# Sequence changes in a two-helix minibinder against a DUF3006 domain-containing protein

The target was a DUF3006 domain-containing protein from Eubacteriales.

Target sequence: MIYKVLDIIEPDFGCEGLPDGQVPMDDVVLLDEDNNKKVIKQGDMYLYQMDINVGDKVVIVDNKLKKA

Starting minibinder sequence: SQQLQQAMEEKFRLKAEYQRLRKEKKAVKERYAAASGAEAEALLRQIQQLRKQIFLVFMRIQQVLEQIERIRQAMAQQ

In silico complex, binder last:
Amino acid sequence: MIYKVLDIIEPDFGCEGLPDGQVPMDDVVLLDEDNNKKVIKQGDMYLYQMDINVGDKVVIVDNKLKKA
Amino acid sequence: SQQLQQAMEEKFRLKAEYQRLRKEKKAVKERYAAASGAEAEALLRQIQQLRKQIFLVFMRIQQVLEQIERIRQAMAQQ
């Protein structure tokens, strides 16, 4: 199934900033072909490395987002 | 040690830059949500550029954290 990325919601670290040794995990809001929303957690660095942005079409493979 | 203090100061600087870039990206993302057409496309490109900068700063923070750990272990063995 192909999804469209509607939003990538990053964690808020507050005034303490990024905790040592943690990788940010984002909530990725997806829209399926039937206009139903799905949210999947994905590493922020993984999304960057895969060049996944808002507006992209993606598929889910082994709980990982891939560009379609 | 002087090496440890320098590494801790670099960590602080990098975390402040990381936070600054994320705040800047959030502001651009808010403008993107209200934009359309060519303006929206330009804002999306700015978001992508900020993501690249944030990734590089994050990687530098990880390198500094590893350096700090190595220095602390060496100091504990003296």
């Amino acid at each position: 199934m192909i999804y469209k990325v509607l939003d990538i919601i990053e964690p808020d670290f507050g005034c303490e900033g990024l905790p040592d040794g943690q990788v940010p995990m984002d909530d990725v809001v997806l829209l399926d072909e039937d206009n139903n929303k799905k949210v999947i957690k994905q590493g922020d660095m993984y999304l960057y490395q895969m060049d996944i942005n808002v507006g992209d079409k993606v598929v889910i493979v082994d709980n990982k987002l891939k560009k379609a | 040690s002087q090496q440890l203090q320098q590494a801790m100061e670099e960590k602080f600087r990098l975390k402040a830059e990381y936070q600054r870039l994320r705040k800047e990206k959030k502001a651009v993302k808010e403008r993107y949500a209200a934009a359309s057409g060519a303006e929206a496309e330009a804002l999306l490109r700015q978001i992508q550029q900020l993501r690249k900068q944030i990734f590089l700063v994050f990687m530098r923070i990880q390198q500094v954290l590893e350096q700090i750990e190595r220095i602390r272990q060496a100091m504990a063995q003296q």

All structures and binding effects described here were computed; none were measured.

## 1. Tyr18Trp

The first variant replaced Tyr18, in the binder's first helix, with Trp. In the starting design, Tyr18 packed against Phe13 and Leu18 of the target, placing an aromatic ring on a largely nonpolar patch.

Predicted binding was unchanged, and the starting design remained the best design so far. Trp18 kept both contacts and added one with the target's Pro24. The likely reason for the neutral result is that Tyr already supplied the aromatic surface this patch could use, so a larger ring brought little more.

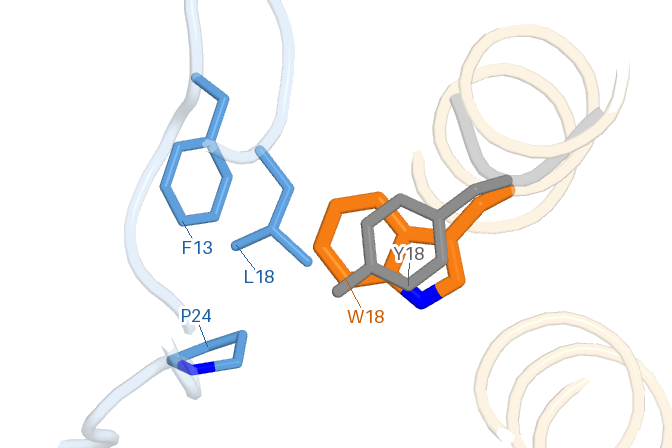
Close-up of Tyr18Trp with target residues Phe13, Leu18 and Pro24; the old side chain is gray, the new one orange and the target's residues blue. Dashes in these pictures mark polar contacts in a single prediction; the description keeps to bonds found in a majority of the models.

## 2. Leu65Lys

The next variant changed Leu65, in the second helix, to Lys. Leu65 packed against the target's Asp20, an acidic residue that also formed salt bridges with the binder's Lys11 and Lys15.

This variant was a poorer predicted binder, and the change was not carried forward. On charge alone, a Lys near Asp20 might have seemed favorable. The new side chain, however, was not placed reliably in the model, so no replacement contact could be described. The contacts therefore do not explain the loss, beyond showing that an added positive charge did not compensate for losing Leu.

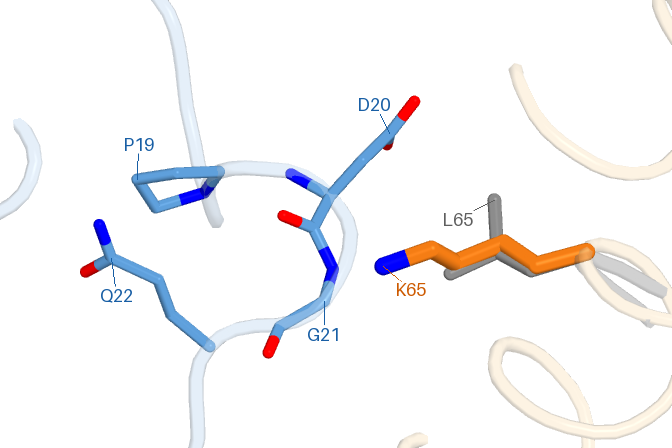
Close-up of Leu65Lys, with the variant laid onto the earlier design's pose, and target residues Pro19, Asp20, Gly21 and Gln22.

## 3. Gln19Thr

Gln19, in the first helix, was changed to Thr. The Gln side chain hydrogen-bonded to the backbone of the target's Gly14, in a glycine-containing loop.

The variant ranked level with the best design so far, which was kept. Thr19 lost the hydrogen bond and came only marginally close to the target's Gly17. Thr is shorter than Gln, which probably accounts for its reduced reach. The unchanged prediction suggests that the original hydrogen bond contributed little overall.

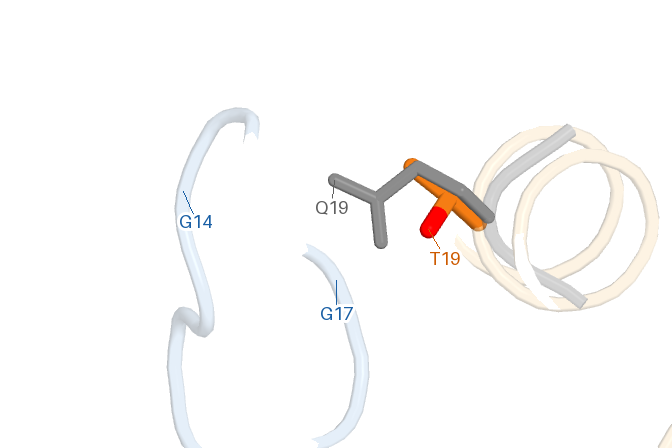
Close-up of Gln19Thr with target residues Gly14 and Gly17.

## 4. Arg22Ile

This variant replaced Arg22, in the first helix, with Ile. Arg22 was well connected: it formed a salt bridge with the target's Glu10, hydrogen-bonded to the backbone of Pro11 and packed against Phe13.

Even so, predicted binding was unchanged, and Arg22 was retained. Ile22 packed only against Glu10. Elsewhere, the binder's Lys25 gained packing against Glu10 and a hydrogen bond to the backbone of the target's Ile8, while Arg51 lost its hydrogen bonds to the Ile52 backbone and to Asn53. Since Ile cannot form a salt bridge, the result suggests that a charge at position 22 was not essential, perhaps because Lys25 still served Glu10.

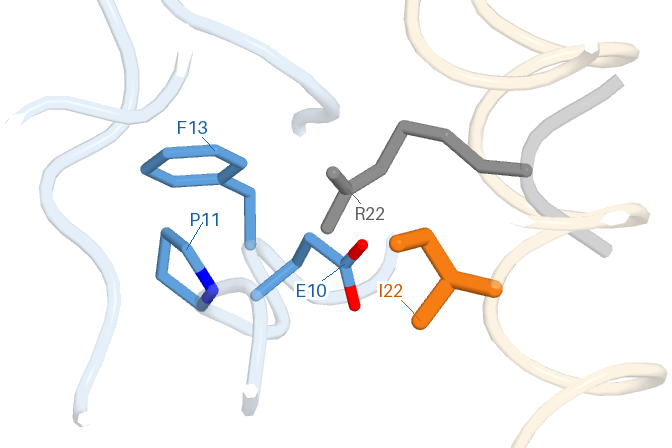
Close-up of Arg22Ile with target residues Glu10, Pro11 and Phe13.

## 5. Lys52Gly

Lys52, in the second helix, was changed to Gly, removing the whole side chain. Lys52 had packed against the target's Tyr48.

The predicted effect was positive, and Lys52Gly was carried forward as part of the new best design so far. Gly52 made only slight contact with Tyr48, so the gain did not come from a new interaction at this position. Glycine also tends to be unfavorable within helices, which makes the result less intuitive. The contacts do not explain it; they show only that the Lys side chain was dispensable in the prediction.

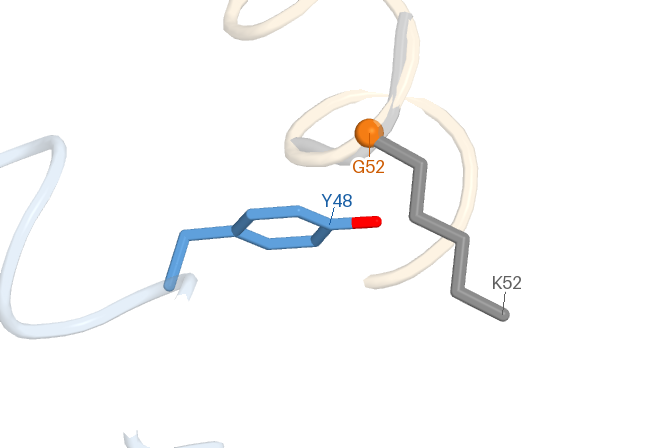
Close-up of Lys52Gly with target residue Tyr48.

## 6. Lys25Arg

The next variant exchanged one positively charged residue for another: Lys25, in the first helix, became Arg. Lys25 formed a salt bridge with the target's Glu10.

The variant ranked about the same as the best design so far, and Lys25 stayed in place. Arg25 kept the salt bridge with Glu10, packed against that residue as well, and formed a second salt bridge with the target's Asp44. These additions did not improve the prediction. A plausible reading is that Lys already met the main need here, a positive charge beside Glu10.

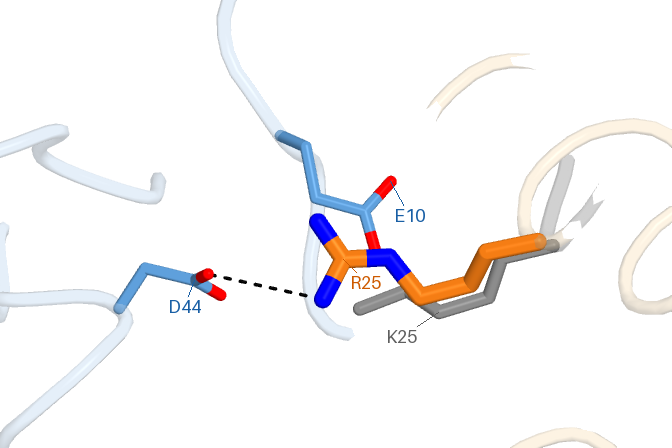
Close-up of Lys25Arg with target residues Glu10 and Asp44.

## 7. Gln19His

Here Gln19 was changed to His. As before, Gln19 offered a side-chain hydrogen bond to the backbone of the target's Gly14.

Predicted binding did not change, and the best design so far was kept. His19 lost the hydrogen bond and made only slight contact with Gly14. Like Thr at the same position, His was tolerated without a strong replacement contact, which again suggests that this site depended little on the identity of its side chain.

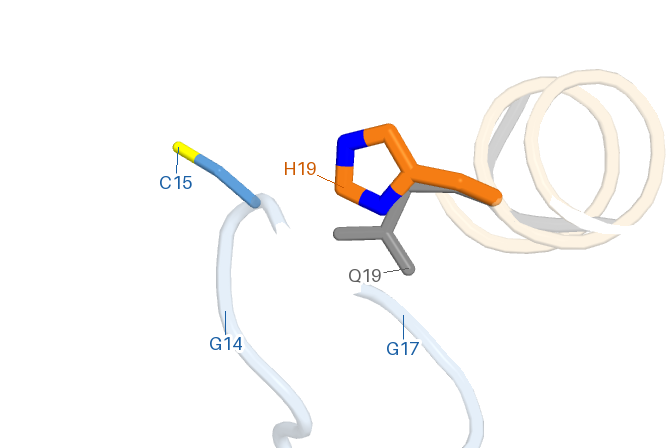
Close-up of Gln19His with target residues Gly14, Cys15 and Gly17.

## 8. Lys29Glu/Phe58His

This variant combined two changes. Lys29, in the first helix, became Glu; it had formed a salt bridge with the target's Asp7 and a hydrogen bond to the backbone of Ile8. Phe58, in the second helix, became His; it had packed against the target's Leu18, Val23, Pro24 and Met45.

The pair was a much poorer predicted binder and was not carried forward. Glu29 lay near the target's Glu10, bringing two negative charges together, while His58 kept only the contacts with Pro24 and Met45. Charge repulsion and the loss of nonpolar packing are both reasonable explanations, but this variant cannot separate their contributions.

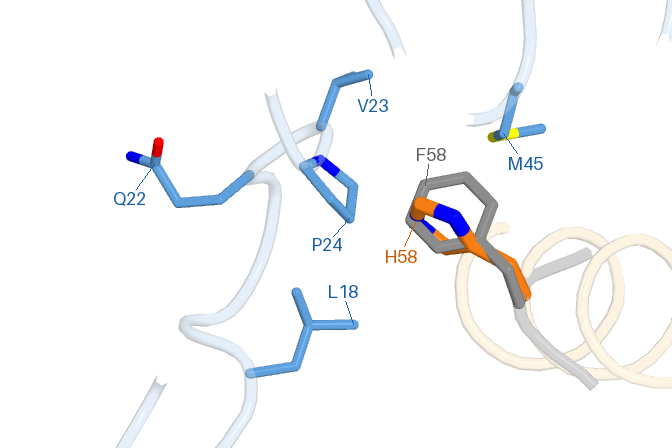
Close-up of Phe58His with target residues Leu18, Gln22, Val23, Pro24 and Met45.

## 9. Lys29His

Lys29 was then changed alone, to His. In the best design so far, Lys29 still formed the salt bridge with the target's Asp7 and the hydrogen bond to the Ile8 backbone.

The variant was predicted to bind about equally well, and Lys29 was retained. His29 hydrogen-bonded to Asp7 but lost the contact with Ile8. Nearby, the binder's Arg22 gained a salt bridge with the target's Asp44 and lost its hydrogen bond to the Pro11 backbone. His may have been tolerated because it could still make a polar interaction with Asp7 without adding a negative charge.

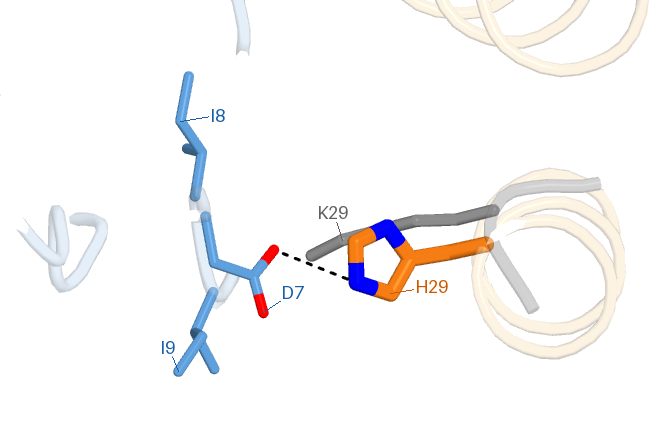
Close-up of Lys29His with target residues Asp7, Ile8 and Ile9.

## 10. Arg22Trp

Position 22 was changed again, this time from Arg to Trp. Arg22 formed a salt bridge with the target's Glu10, hydrogen-bonded to the Pro11 backbone and packed against Phe13.

This variant ranked higher, and Arg22Trp joined Lys52Gly in the new best design so far. Trp22 gave up the salt bridge but kept the hydrogen bond to the Pro11 backbone and packed against the target's Pro11 and Asp12. The binder's Lys25 also packed against Glu10, while Gln19 lost its hydrogen bond to Gly14. Because Ile at position 22 had brought no gain, the benefit probably came from Trp's large aromatic surface and its polar ring nitrogen, rather than from simply removing the charge.

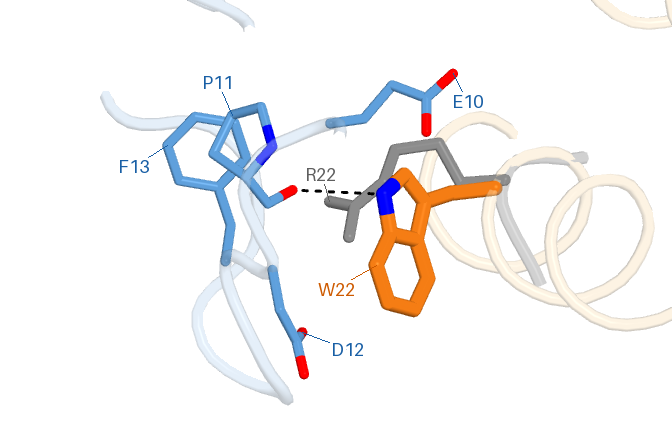
Close-up of Arg22Trp with target residues Glu10, Pro11, Asp12 and Phe13.

## 11. Phe55Leu

Phe55, in the second helix, was changed to Leu. The Phe ring packed against Met45, Tyr48 and Gln49, all on one helix of the target.

Predicted binding was greatly reduced, and Phe55 was kept. Leu55 was not positioned with confidence, so its contacts cannot be compared in detail. Leu is nonpolar but smaller than Phe and lacks an aromatic ring, so a loss of packing surface is the most likely reason.

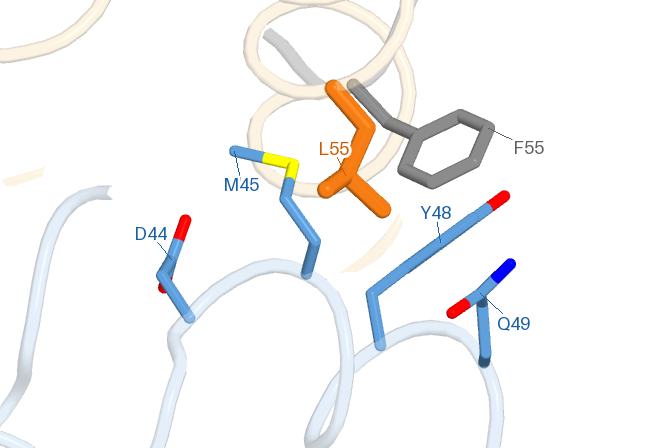
Close-up of Phe55Leu, with the variant laid onto the earlier design's pose, and target residues Asp44, Met45, Tyr48 and Gln49.

## 12. Lys25Arg/Phe58Tyr

Two changes were made together. Lys25, which packed against the target's Glu10 and formed a salt bridge with it, became Arg. Phe58, which packed against Leu18, Val23, Pro24 and Met45, became Tyr.

The pair was a better predicted binder, and both changes were carried forward. Arg25 kept its contacts with Glu10 and added a salt bridge with the target's Asp44. Tyr58 kept its packing against Leu18, Pro24 and Met45 but lost Val23. The binder's Lys29 shifted too, gaining packing against Glu10 and losing its salt bridge with Asp7. Lys25Arg alone had been neutral in an earlier design that lacked Trp22, so the gain cannot be assigned to either change.

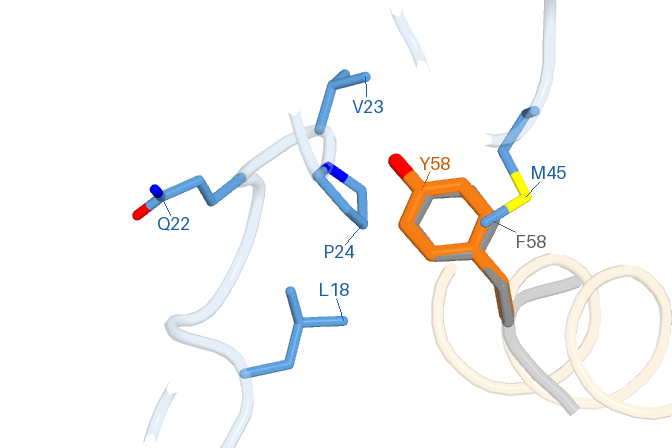
Close-up of Phe58Tyr with target residues Leu18, Gln22, Val23, Pro24 and Met45.

## 13. Gln48Thr/Arg51Thr

This variant placed Thr at two positions in the second helix. Gln48 hydrogen-bonded to the target's Asn53. Arg51 hydrogen-bonded to the backbones of Leu47 and Ile52 and to Asn53, and packed against Tyr48.

The predicted effect was strongly negative, and neither change was kept. Thr48 made only slight contact with Tyr48, and Thr51 retained packing against Tyr48 but none of the hydrogen bonds. Several first-helix contacts also rearranged. The shorter Thr side chains probably could not replace the polar network, although the separate contributions of positions 48 and 51 remain unresolved.

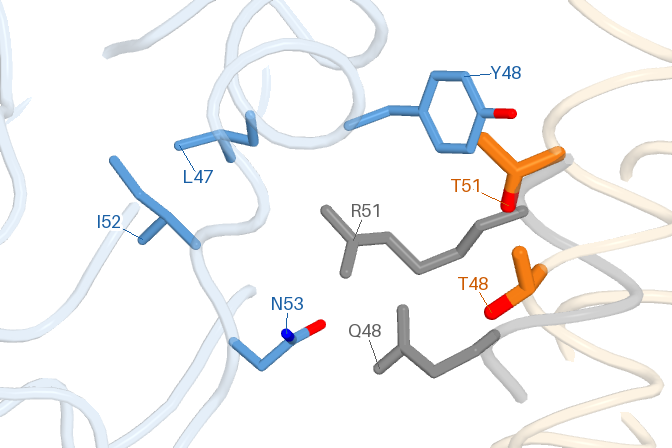
Close-up of Gln48Thr/Arg51Thr with target residues Leu47, Tyr48, Ile52 and Asn53.

## 14. Phe55Leu

Phe55Leu was tested again, now alongside Arg25 and Tyr58. Phe55 still packed against the target's Met45, Tyr48 and Gln49.

The variant again ranked far lower, and Phe55 remained. This time Leu55 was placed clearly: it kept Met45 and Tyr48 but lost Gln49. Gains elsewhere, including a salt bridge between the binder's Lys29 and the target's Asp7, did not rescue the prediction. The repeated loss supports the inference that this site needed more surface than Leu provides.

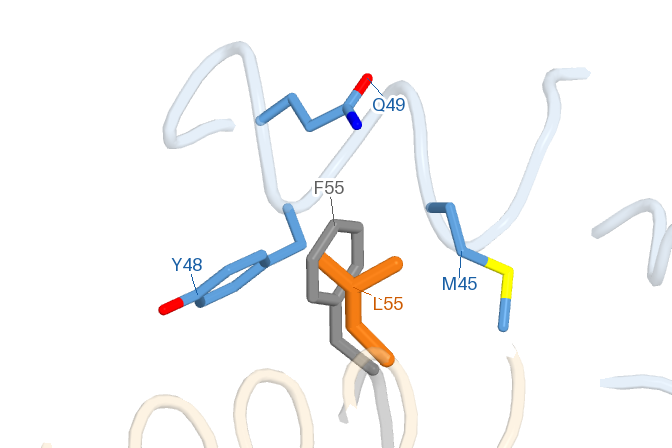
Close-up of Phe55Leu with target residues Met45, Tyr48 and Gln49.

## 15. Arg25His

Arg25 was changed to His. Arg25 packed against the target's Glu10 and formed salt bridges with Glu10 and Asp44.

The variant was a poorer predicted binder, so Arg25 was retained. His25 still packed against Glu10, but both salt bridges were gone. The binder's Lys29 also lost its packing against Glu10, and Arg51 lost its hydrogen bond to the Leu47 backbone. His is shorter than Arg and often uncharged, which probably made it a weaker partner for this acidic pair.

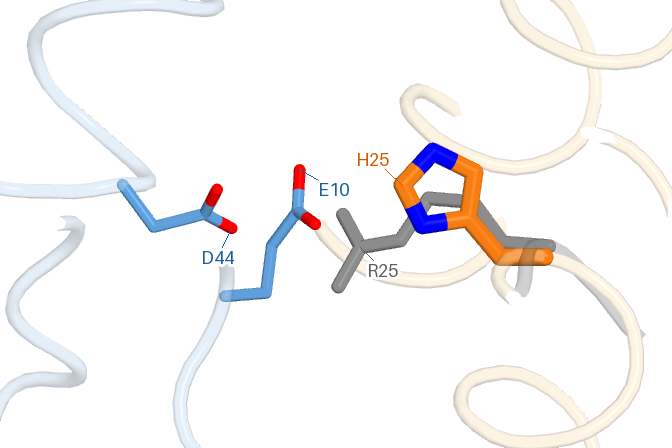
Close-up of Arg25His with target residues Glu10 and Asp44.

## 16. Gln19His

Gln19His was also revisited in the updated design. Here Gln19 made only slight contact with the target's Asp12 and Gly14.

Predicted binding was again unchanged, and Gln19 stayed. His19 now hydrogen-bonded to the Gly14 backbone and packed against Gly14 and Cys15. More contacts therefore did not mean a better prediction, in keeping with the apparent tolerance of this position.

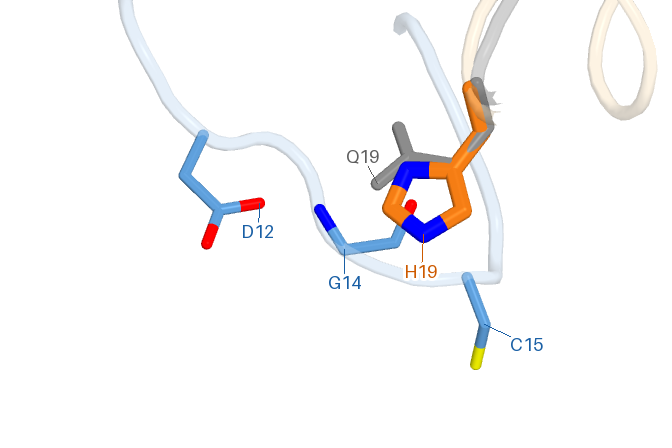
Close-up of Gln19His with target residues Asp12, Gly14 and Cys15.

## 17. Ile61Asn

Ile61, in the second helix, was changed to Asn. Ile61 made only slight contact with the target's Leu18.

Despite that modest role, the variant was a far poorer predicted binder, and Ile61 was kept. Asn61 packed against Leu18, but the binder's Lys11 lost its packing against Asp20, and Lys15 lost both its salt bridge with Asp20 and its hydrogen bond to the Leu18 backbone. Placing a polar side chain where a nonpolar one had been may have disturbed this region, though the direct contacts alone do not account for so large a loss.

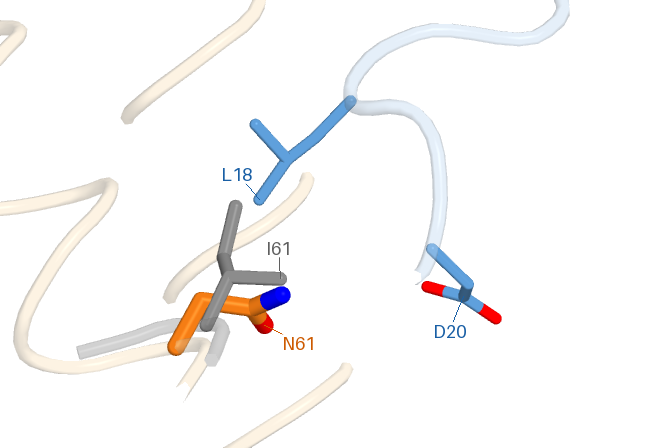
Close-up of Ile61Asn with target residues Leu18 and Asp20.

## 18. Lys29Ile/Arg51Leu

This variant replaced two positively charged residues with nonpolar ones. Lys29 formed a salt bridge with the target's Glu10, packed against it and hydrogen-bonded to the Ile8 backbone. Arg51 hydrogen-bonded to the Leu47 and Ile52 backbones and to Asn53, and packed against Tyr48.

Predicted binding fell sharply, and both original residues were kept. Neither new side chain was modelled reliably. Ile and Leu cannot replace the lost salt bridge or side-chain hydrogen bonds, which offers a likely reason, but the damage cannot be divided between the two positions.

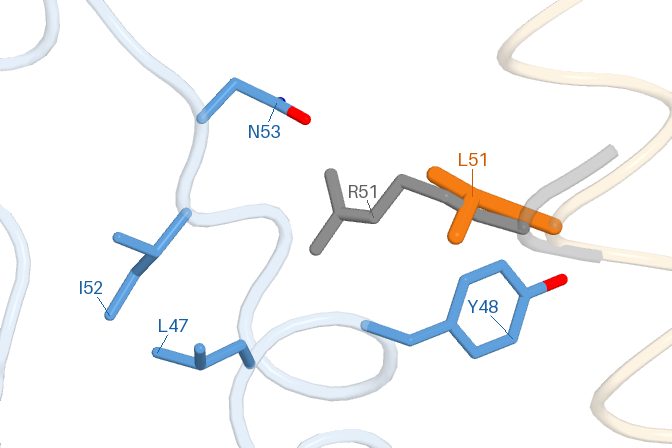
Close-up of Arg51Leu with target residues Leu47, Tyr48, Ile52 and Asn53.

## 19. Tyr18Val

Tyr18 was changed to Val. In the best design so far, Tyr18 packed against the target's Leu18.

The variant ranked far lower, and Tyr18 was retained. Val18 made only slight contact with Leu18. The binder's Trp22 shifted toward Phe13, Pro24 and Asp44, while Arg25 lost its salt bridge with Glu10 and Tyr58 lost its packing against Pro24. Trp had been tolerated at position 18, so the likely problem was Val's small size and lack of an aromatic ring.

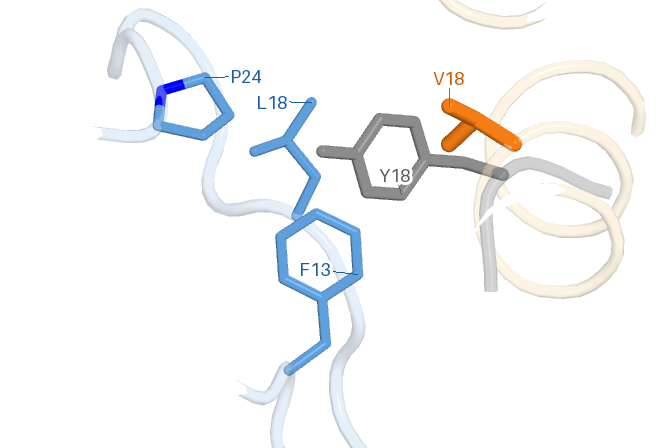
Close-up of Tyr18Val with target residues Phe13, Leu18 and Pro24.

## The final design

The best design overall carried Arg22Trp, Lys25Arg, Lys52Gly and Phe58Tyr, and was a far better predicted binder than the starting design.

Final minibinder sequence: SQQLQQAMEEKFRLKAEYQRLWKERKAVKERYAAASGAEAEALLRQIQQLRGQIFLVYMRIQQVLEQIERIRQAMAQQ

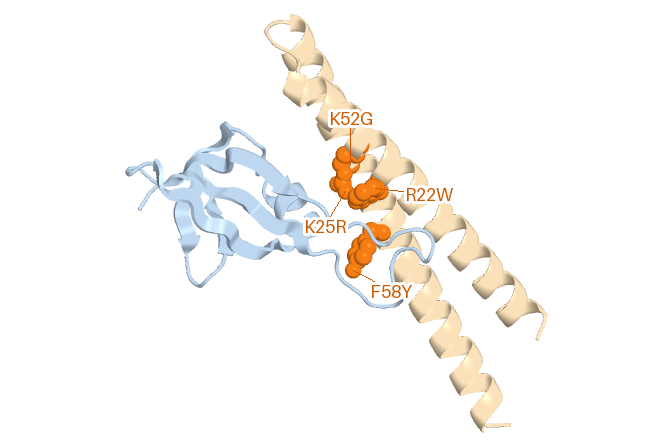
The whole final complex, with the target pale blue, the binder pale orange and the side chains that differ from the start shown as orange spheres.

## What this target wants from a binder

The predictions favored aromatic side chains at several binder positions. Position 55 needed Phe rather than Leu against the target's Met45, Tyr48 and Gln49. Position 18 accepted Tyr or Trp near Leu18, but not Val. At position 22, Trp beside Pro11 and Asp12 outperformed Arg, whereas Ile only matched it. Tyr at position 58 belonged to a successful pair, so its own value remains uncertain.

The target's acidic residues favored positive charge nearby. Arg25 served Glu10 and Asp44 better than His did in the later design. Lys29 tolerated His, while Glu and Ile appeared only in harmful pairs, making a negative charge there a reasonable risk to avoid. Lys11 and Lys15 met Asp20 but were never changed. Charge was not a universal remedy: Lys at position 65 was worse than Leu.

Arg51 and Gln48 joined the binder to the target's Leu47, Ile52 and Asn53. Both losses at position 51 came in pairs, so keeping Arg is prudent rather than proven necessary. The predictions also favored Ile over Asn at position 61 and Gly over Lys at position 52, though contacts explained neither fully. Position 19 tolerated Gln, Thr and His, making it a freer site for variation.